A binder for the YokE-like PH domain-containing protein of Flavobacteriaceae faces a chemically mixed surface, where aromatic and aliphatic side chains lie close to charged ones. It must shield the greasy groups from water without stranding the polar groups that water would otherwise satisfy. The binder here was a nanobody of 118 residues, changed in steps that were each built on the running best and compared with it. All structures and outcomes were computed, and none was measured at the bench.

Target sequence (possibly one domain of the protein): MEHIFEAFQNSFQPDEKAIFIANVKDEKNEEGDLMLTNKRMVFYPAKPKEIYDVLFINIDLIDTVTRTEKGLIVSSGDKKGTYEIEHLKEDFIQKLKGLNANIQLS

Starting nanobody: QVQLQESGGGLVQAGGSLRLSCAASGYTFSINFMGWYRQAPGKEREFVAAILIGDYTLYADSVKGRFTISRDNAKNTVYLQMNSLKPEDTAVYYCAARDTYSNSRLYWGQGTQVTVSS

Folding the sequences together gives this model.
Amino acid sequence: MEHIFEAFQNSFQPDEKAIFIANVKDEKNEEGDLMLTNKRMVFYPAKPKEIYDVLFINIDLIDTVTRTEKGLIVSSGDKKGTYEIEHLKEDFIQKLKGLNANIQLS
Amino acid sequence: QVQLQESGGGLVQAGGSLRLSCAASGYTFSINFMGWYRQAPGKEREFVAAILIGDYTLYADSVKGRFTISRDNAKNTVYLQMNSLKPEDTAVYYCAARDTYSNSRLYWGQGTQVTVSS
């Protein structure tokens, strides 16, 4: 939805910009928008039920990205986001590594 | 670094109305998600209502059509208008807010008591 994208821009820090946006599915097969900015990764489900359903992970706190057959898993300590992203996974990974070169790939 | 202060709780008869307010203060730059949870004696804290990015609102099924959440961004304040109150709505109501940059940390207010008598 174009309105949700514009609303995300209104929540950005002055030097924050969107780098990657795609509609994806999470591990529960629920659709949502996966966004990467120069500050954070966001998964915003299409049908959130409460505040906790939206996932935010600070780029600097991401430690591992794991390739899967259909996509990837992004990890920050005990927090994980699992997404089906298929042909866009390498573009996502390249952009994320450009933001935080210390991320371990597996 | 974010402080949340609830107000507007009290005693009300069933069928009545109350309006809760929650003001956020301190370092509020990244606070874009605000909402309400409640906890009745002997029960776990449960979700009530929230305003998300883009003024998208969410409600628990038990309060849909009776409660309305709204926000005044200039005052960093969220409101919960509670109509057609039932004894089952009796609880301590907690304001919650999210920091959207520090791994989704949730901040809590101290709570305000709402008591609905029959």
């Amino acid at each position: 939805m174009e309105h949700i994208f514009e609303a995300f821009q209104n929540s950005f820090q002055p030097d924050e910009k969107a780098i990657f946006i795609a509609n994806v599915k999470d591990e529960k097969n629920e659709e949502g928008d996966l966004m990467l900015t120069n500050k954070r990764m966001v998964f915003y489900p299409a049908k959130p039920k409460e505040i906790y359903d939206v996932l935010f992970i600070n780029i600097d706190l991401i430690d591992t990205v794991t390739r899967t057959e259909k996509g990837l898993i992004v990890s920050s300590g005990d927090k994980k986001g699992t997404y089906e992203i298929e042909h866009l996974k390498e573009d996502f990974i390249q952009k994320l590594k450009g933001l935080n070169a210390n991320i371990q790939l597996s | 670094q974010v402080q949340l202060q609830e107000s507007g709780g009290g005693l009300v008869q069933a069928g009545g109305s109350l309006r809760l307010s929650c003001a956020a203060s301190g370092y509020t730059f990244s606070i874009n998600f605000m909402g309400w949870y409640r906890q009745a004696p002997g029960k776990e804290r449960e979700f009530v209502a929230a305003i998300l990015i883009g003024d998208y609102t969410l409600y628990a099924d038990s309060v849909k059509g009776r409660f309305t959440i709204s926000r005044d961004n200039a005052k960093n304040t969220v409101y919960l208008q509670m109509n057609s109150l039932k004894p089952e709505d009796t609880a301590v109501y907690y304001c919650a807010a999210r920091d959207t940059y520090s791994n989704s940390r949730l901040y809590w207010g101290q709570g305000t008591q709402v008591t609905v008598s029959s």

Residues are numbered sequentially along each chain, not by an antibody scheme. Every change is to the nanobody.

## Step 1: Ala50 and Ile53

Ala50→Ile/Ile53→Met enlarged one CDR2 side chain and made another more flexible. Ala50 had rested on the target's Ile51, while Ile53 lay against its Ala7, Phe8 and Tyr44 and bonded to that tyrosine through the backbone. The pair scored below the starting design and was dropped. No reliable binding arrangement emerged, so crowding near the target's Ile51 is only a guess.

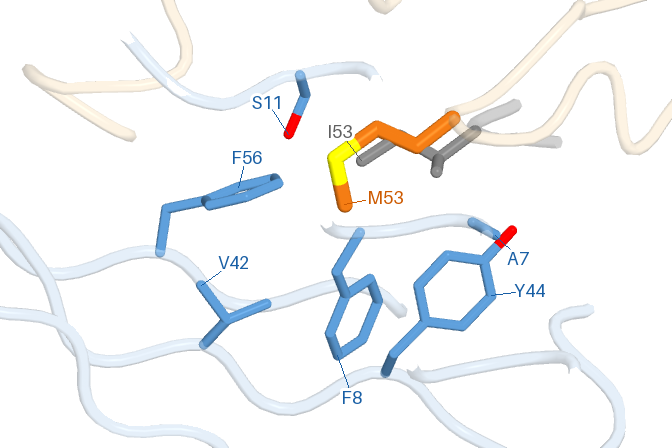
Ile53→Met beside the target's Ala7, Phe8 and Tyr44, with the old side chain gray, the new one orange and target residues blue. Dashes in these pictures mark polar contacts in a single prediction; the text follows the consensus of the predictions, so the two can differ.

## Step 2: Ile53 and Tyr56

Ile53→Thr/Tyr56→Pro altered the same isoleucine and a CDR2 tyrosine that leaned on the target's Pro48. This was predicted to be harmful, and the start remained the running best. Again the model could not place the nanobody with confidence. Threonine offers less nonpolar surface and proline restricts the backbone, so either might have unsettled the loop.

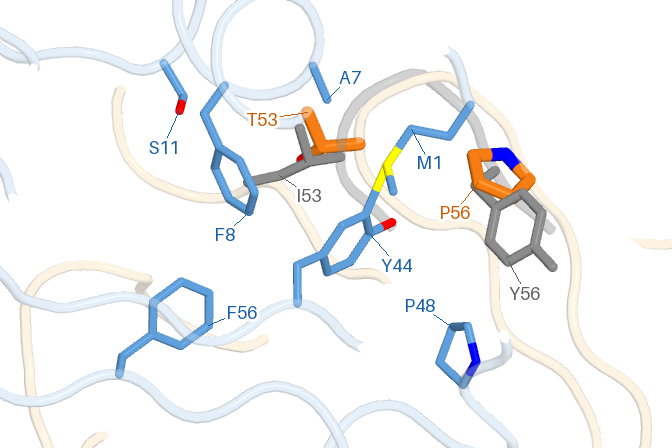
Ile53→Thr/Tyr56→Pro with the target's Ala7, Phe8, Tyr44 and Pro48.

## Step 3: Tyr101 and Asn103

Tyr101→Leu/Asn103→Ser reworked CDR3. Tyr101 had hydrogen-bonded to the target's Glu16 and Arg40 and to the backbone of its Ser11 and Gln13; Asn103 had bonded to its Ser76 and touched its Leu61 and Lys79. The modelled interaction got weaker, and neither change was kept. Leucine merely lay against the target's Gln13 and Arg40, and serine found no lasting partner. Lost hydrogen bonds were the likely cost, though it cannot be divided between the positions.

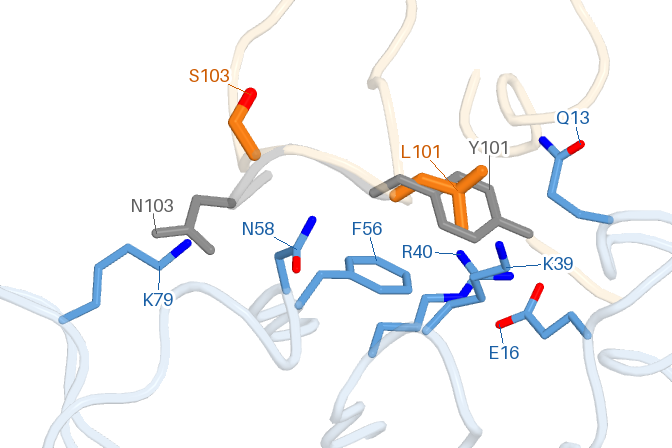
Tyr101→Leu/Asn103→Ser among the target's Gln13, Glu16, Arg40 and Lys79.

## Step 4: Arg98

Arg98→Leu replaced a CDR3 arginine that lay across the target's Ile51, Tyr52 and Phe56 and bonded to the backbone of its Ile51 and Val54. The change was predicted to be advantageous and gave a new running best. Leucine kept contact with the target's Ile51 and Phe56, and the nanobody's Ser104 gained a backbone-to-backbone bond with that phenylalanine. Stripping water from a charge in such greasy surroundings probably cost more than arginine's hydrogen bonds repaid.

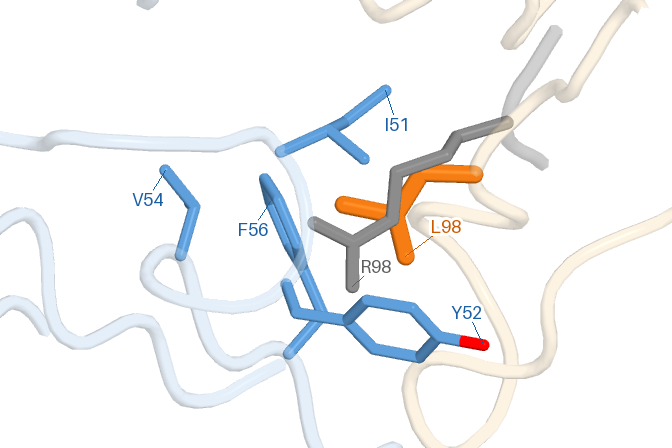
Arg98→Leu with the target's Ile51, Tyr52, Val54 and Phe56.

## Step 5: Asn32 and Leu106

In Asn32→Phe/Leu106→Val, the CDR1 asparagine had only grazed the target's Ser11, and the CDR3 leucine had rested on its Tyr52. The variant scored above the running best, and both changes were carried forward. Val106 still met the target's Tyr52, Phe32 had no steady partner, and the nanobody's Leu52 gained contact with the target's Tyr44. These contacts do not clearly explain the gain.

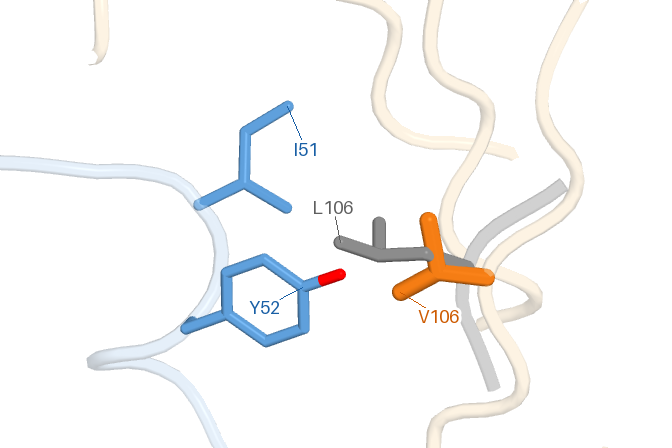
Leu106→Val beside the target's Ile51 and Tyr52.

## Step 6: Ile53

Ile53→Leu moved the branch point of the side chain covering the target's Ala7, Phe8 and Tyr44. It was predicted to be harmless but brought no gain, so isoleucine stayed. Leucine reached the same residues, although the nanobody's Leu52 slipped off the target's Tyr44. Either aliphatic shape apparently suited this patch.

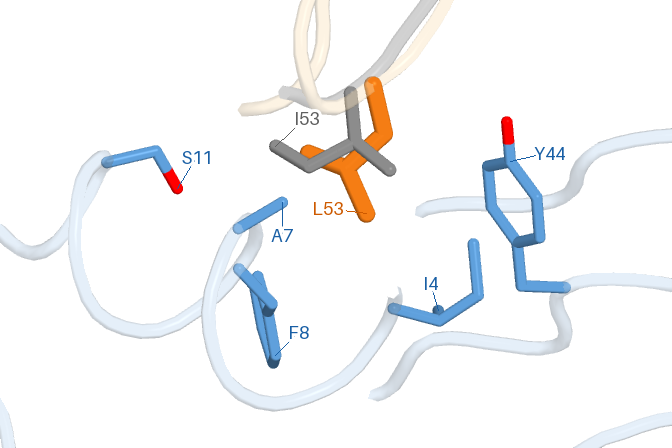
Ile53→Leu against the target's Ala7, Phe8 and Tyr44.

## Step 7: Phe33

Phe33→Ala removed a CDR1 ring that sat on the target's Tyr44, Val54 and Phe56. The modelled interaction weakened, and the change was set aside. Alanine touched only the target's Ile51. The nanobody's Phe32 moved onto the target's Tyr44 and Phe56, but in CDR2, Leu52 lost the target's Pro48 and Ile53 lost its Phe8 and Tyr44. In this setting the neighboring ring seemingly made up only part of the loss.

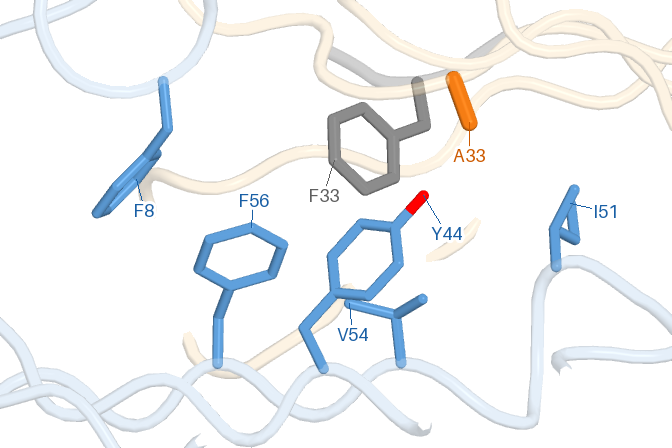
Phe33→Ala with the target's Tyr44, Ile51, Val54 and Phe56.

## Step 8: Ile53, Tyr56 and Thr100

Ile53→Leu/Tyr56→Arg/Thr100→Gly spanned CDR2 and CDR3. Ile53 covered the target's Ala7, Phe8 and Tyr44, Tyr56 by now only brushed that tyrosine, and Thr100 bonded to the target's Arg40 and touched its Phe56. The set was predicted to be damaging and was discarded. Arg56 reached the target's Pro48 and the backbone of its Ala46, but Leu53 missed its Tyr44, and Gly100 kept only a backbone bond to its Arg40. The lost contacts may have outweighed the new ones.

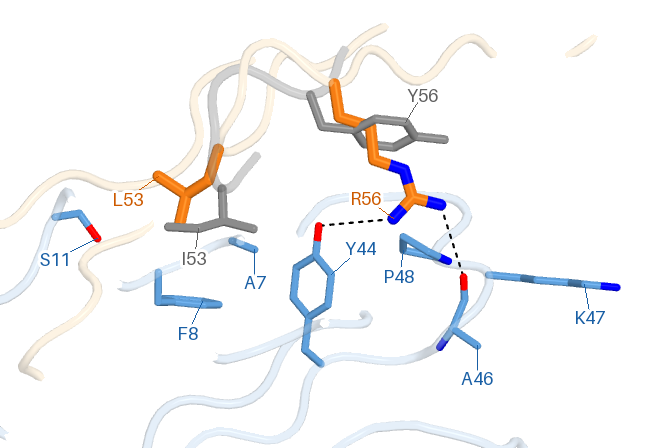
Ile53→Leu/Tyr56→Arg near the target's Ala7, Phe8, Ala46 and Pro48.

## Step 9: Tyr56

Tyr56→Val shortened the side chain that skimmed the target's Tyr44. The design scored level with the running best, which stood. Valine made no persistent contact, suggesting that the tyrosine ring had contributed little.

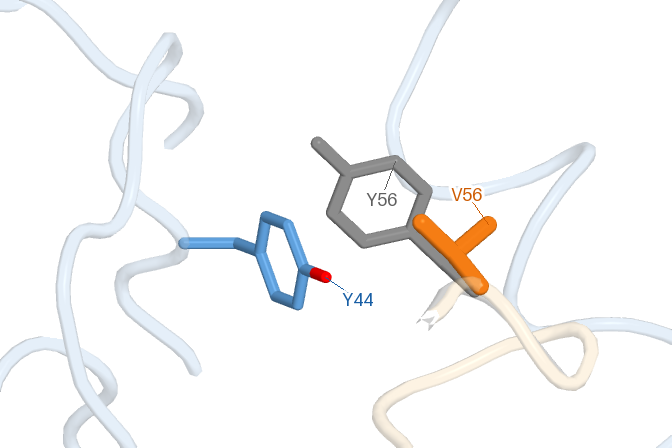
Tyr56→Val near the target's Tyr44.

## Step 10: Phe33, Tyr56 and Thr100

Phe33→Ala/Tyr56→Arg/Thr100→Gly combined changes tried earlier. Phe33 lay on the target's Tyr44, Val54 and Phe56, Tyr56 skimmed its Tyr44, and Thr100 engaged its Arg40 and Phe56. The modelled interaction got stronger, and this became the running best.

The nanobody's Phe32 now nestled among the target's Phe8, Tyr44, Val54 and Phe56, while Ala33 touched its Ile51. Arg56 bonded to the target's Tyr44 and Ala46 backbone and lay on its Pro48, and Gly100 kept the backbone bond to its Arg40. Some packing by the nanobody's Leu52 and Ile53 was lost. Trimming positions 33 and 100 together plausibly made room for Phe32, which would explain why the same changes had scored lower in steps 7 and 8. No single change can claim the credit.

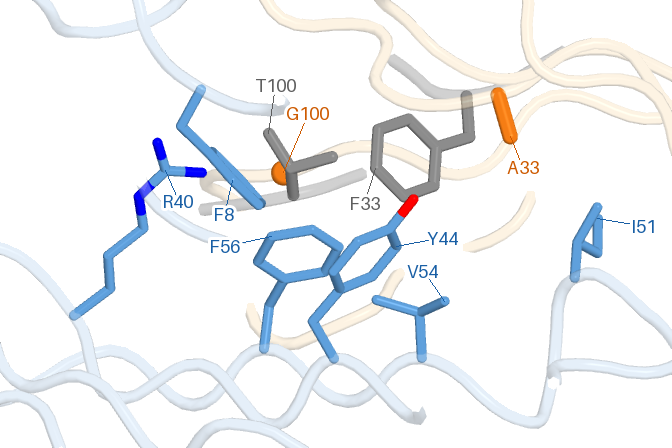
Phe33→Ala/Thr100→Gly with the target's Phe8, Arg40, Tyr44, Val54 and Phe56.

## Step 11: Phe32, Arg56 and Ser104

Phe32→Leu/Arg56→Trp/Ser104→Tyr changed the ring in the target's aromatic cluster, the arginine bonded to its Tyr44 and Ala46, and a serine bonded to its Phe56 backbone. The result scored below the running best and was not retained. Leu32 reached only the target's Phe56, and Trp56 made glancing contacts. Tyr104 found the target's Gln13, Arg40 and Asn58 but gave up the backbone bonds. Its new contacts probably could not offset the combined losses.

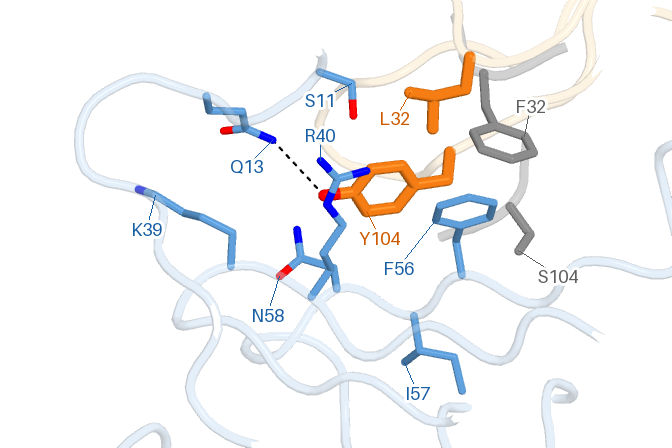
Ser104→Tyr/Phe32→Leu with the target's Gln13, Arg40, Phe56 and Asn58.

## Step 12: Arg56 and Gly100

Arg56→Tyr/Gly100→Val exchanged the arginine at the target's Tyr44, Ala46 and Pro48, along with the glycine whose backbone held its Arg40. The pair was predicted to be severely damaging and was rejected. Tyr56 hardly reached the target's Tyr44. Val100 pressed on the target's Arg40 and Phe56 without the backbone bond, and the nanobody's Tyr101 lost its bond to that arginine and its packing on the target's Glu16. Both loops appeared to have loosened.

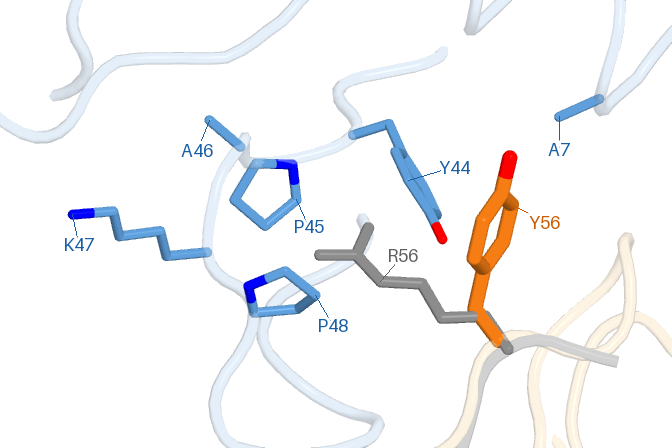
Arg56→Tyr beside the target's Tyr44, Ala46 and Pro48.

## Step 13: Gly100

Gly100→Val was then made alone, at the residue bonded to the target's Arg40. The modelled interaction got much weaker, so glycine stayed; valine alone could account for a drop like that of step 12. It kept the backbone bond and touched the target's Arg40 and Phe56, but the nanobody's Tyr101 lost its bonds to the target's Gln13 and Glu16. Added bulk probably displaced the tyrosine. The similarly sized threonine had fitted earlier, but it could bond to Arg40 through its hydroxyl, and Phe32 had not yet moved in.

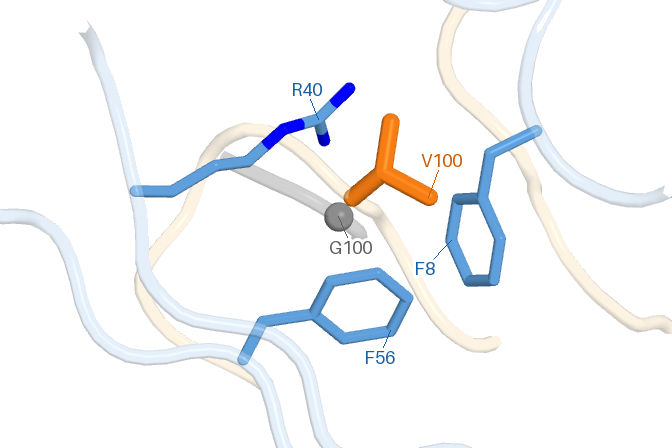
Gly100→Val with the target's Phe8, Arg40 and Phe56.

## Step 14: Ser102 and Ser104

Ser102→Asn/Ser104→Gly changed one serine at the fringe of the target's Asn58 and another that bonded to its Phe56 backbone and touched its Lys79. The pair was predicted to be tolerated, without displacing the running best. Both new residues made only faint contact, while the nanobody's Asn103 gained a backbone bond to the target's Lys79, which may have compensated.

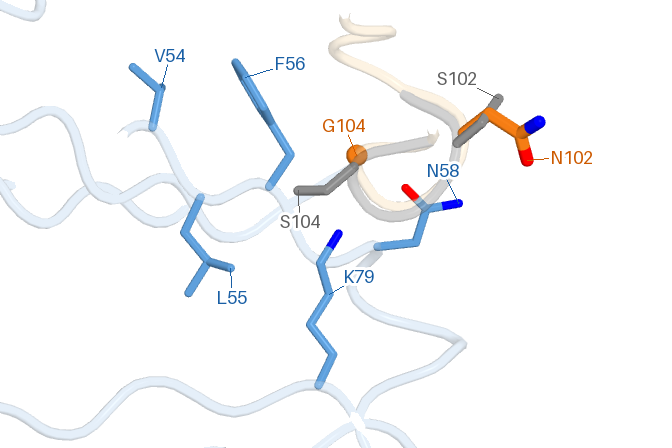
Ser104→Gly/Ser102→Asn near the target's Phe56, Asn58 and Lys79.

## Step 15: Ile53

Ile53→Leu was tried again, now that isoleucine only grazed the target's Ala7 and Ser11. The modelled interaction was essentially unchanged, and the change was not adopted. Leucine lay more closely against both residues, but contact with such small side chains at the rim was apparently worth little.

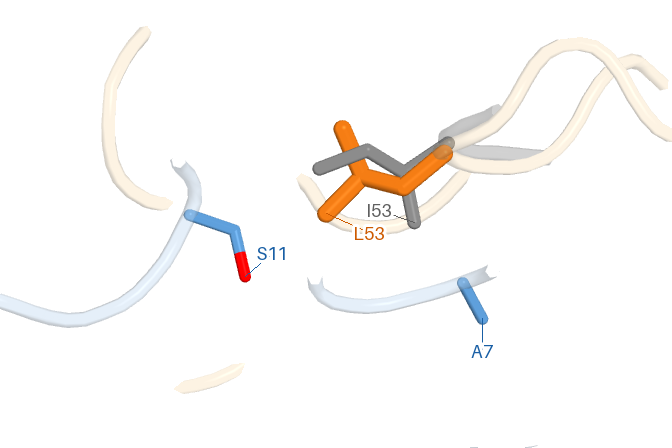
Ile53→Leu beside the target's Ala7 and Ser11.

## Step 16: Tyr101

Tyr101→Ile replaced the residue that hydrogen-bonded to the target's Ser11, Gln13, Glu16, Arg40 and Asn58. It scored below the running best, and tyrosine was retained. Isoleucine touched only the target's Gln13, and the nanobody's Asn103 lost its backbone bond to the target's Asn58. As step 3 had hinted, an aliphatic group seemed unable to replace the ring's reach and the hydroxyl's bonding.

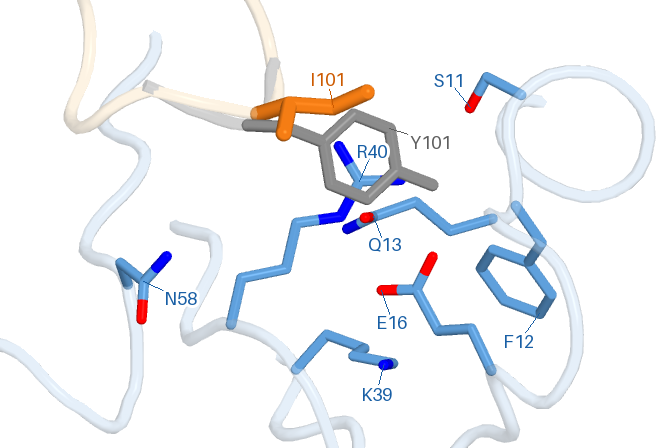
Tyr101→Ile among the target's Ser11, Gln13, Glu16, Arg40 and Asn58.

## Step 17: Arg56, Leu98 and Ser102

Arg56→Tyr/Leu98→Gly/Ser102→Asn altered the arginine bonded to the target's Tyr44 and Ala46, the leucine on its Ile51 and Phe56, and the serine near its Asn58. The variant fell far below the running best in the prediction and was abandoned. Tyr56 kept only the target's Pro48, Gly98 scarcely met its Ile51, and Asn102 stayed peripheral. The nanobody's Phe32 shifted from the target's Phe8 and Tyr44 toward its Ile51, perhaps into the gap left by leucine, though the arginine's lost bonds may also have mattered.

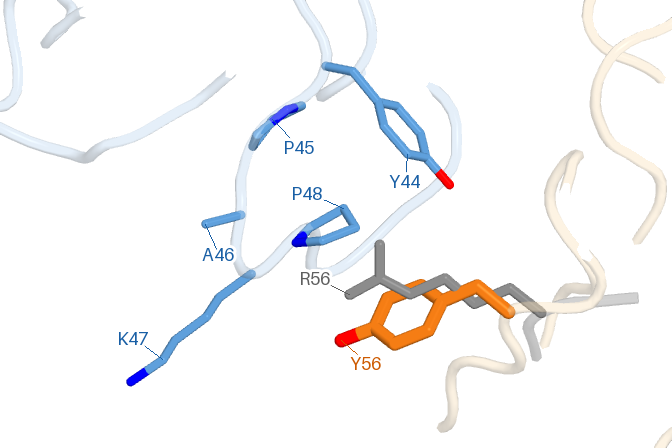
Arg56→Tyr with the target's Tyr44, Ala46 and Pro48.

## Step 18: Phe32, Leu98 and Tyr101

Phe32→Tyr/Leu98→His/Tyr101→Gly changed both residues covering the target's Phe56 and the tyrosine bonded to its Glu16 and Arg40. This was predicted to be very harmful, and none of it was kept. The nanobody shifted on the target: Tyr32 left the target's Phe8 and Tyr44, His98 bonded to its Tyr52, and Gly101 barely made contact. Even the framework's Tyr37 lost the target's Glu50, Ile51 and Tyr52. Adding polarity to the greasy center while removing a polar anchor probably undid the fit.

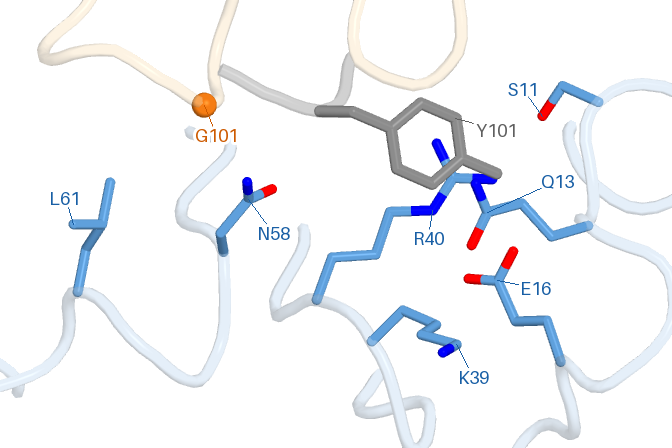
Tyr101→Gly with the target's Ser11, Gln13, Glu16 and Arg40.

## The final design

The overall best came from step 10 and carried Asn32→Phe/Phe33→Ala/Tyr56→Arg/Arg98→Leu/Thr100→Gly/Leu106→Val. It scored far above the start, with a confidently predicted interface.

Final nanobody: QVQLQESGGGLVQAGGSLRLSCAASGYTFSIFAMGWYRQAPGKEREFVAAILIGDRTLYADSVKGRFTISRDNAKNTVYLQMNSLKPEDTAVYYCAALDGYSNSRVYWGQGTQVTVSS

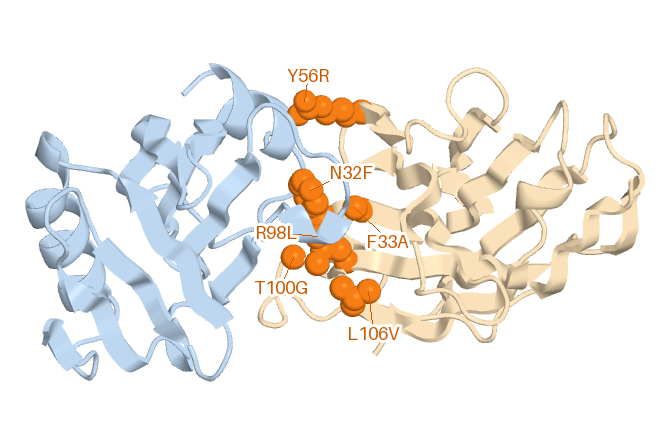
The whole final complex, with the target pale blue, the nanobody pale orange and the side chains that differ from the start as orange spheres.

## What this target wants

The predictions favor a nonpolar center: phenylalanine at nanobody position 32 among the target's Phe8, Tyr44, Val54 and Phe56, and leucine at 98 on its Ile51 and Phe56. Alanine at 33 and glycine at 100 appear to make room, but were favored only as a set with Arg56.

Around that center, the models favor hydrogen bonds. The nanobody's Tyr101 engages the target's Gln13, Glu16 and Arg40, Arg56 reaches its Tyr44 and Ala46, and Asn103 and Ser104 follow its strand from Phe56 to Asn58. Framework Tyr37 and Phe47 meet the target's Glu50, though neither was varied.

Position 53 accepted leucine or isoleucine, and positions 102 and 104 tolerated a joint change. The predictions argue against arginine at 98, valine at 100, an aliphatic residue at 101, and removing the ring at 33 on its own. Here, a change that added contacts could still lower predicted binding if it disturbed a neighbor's.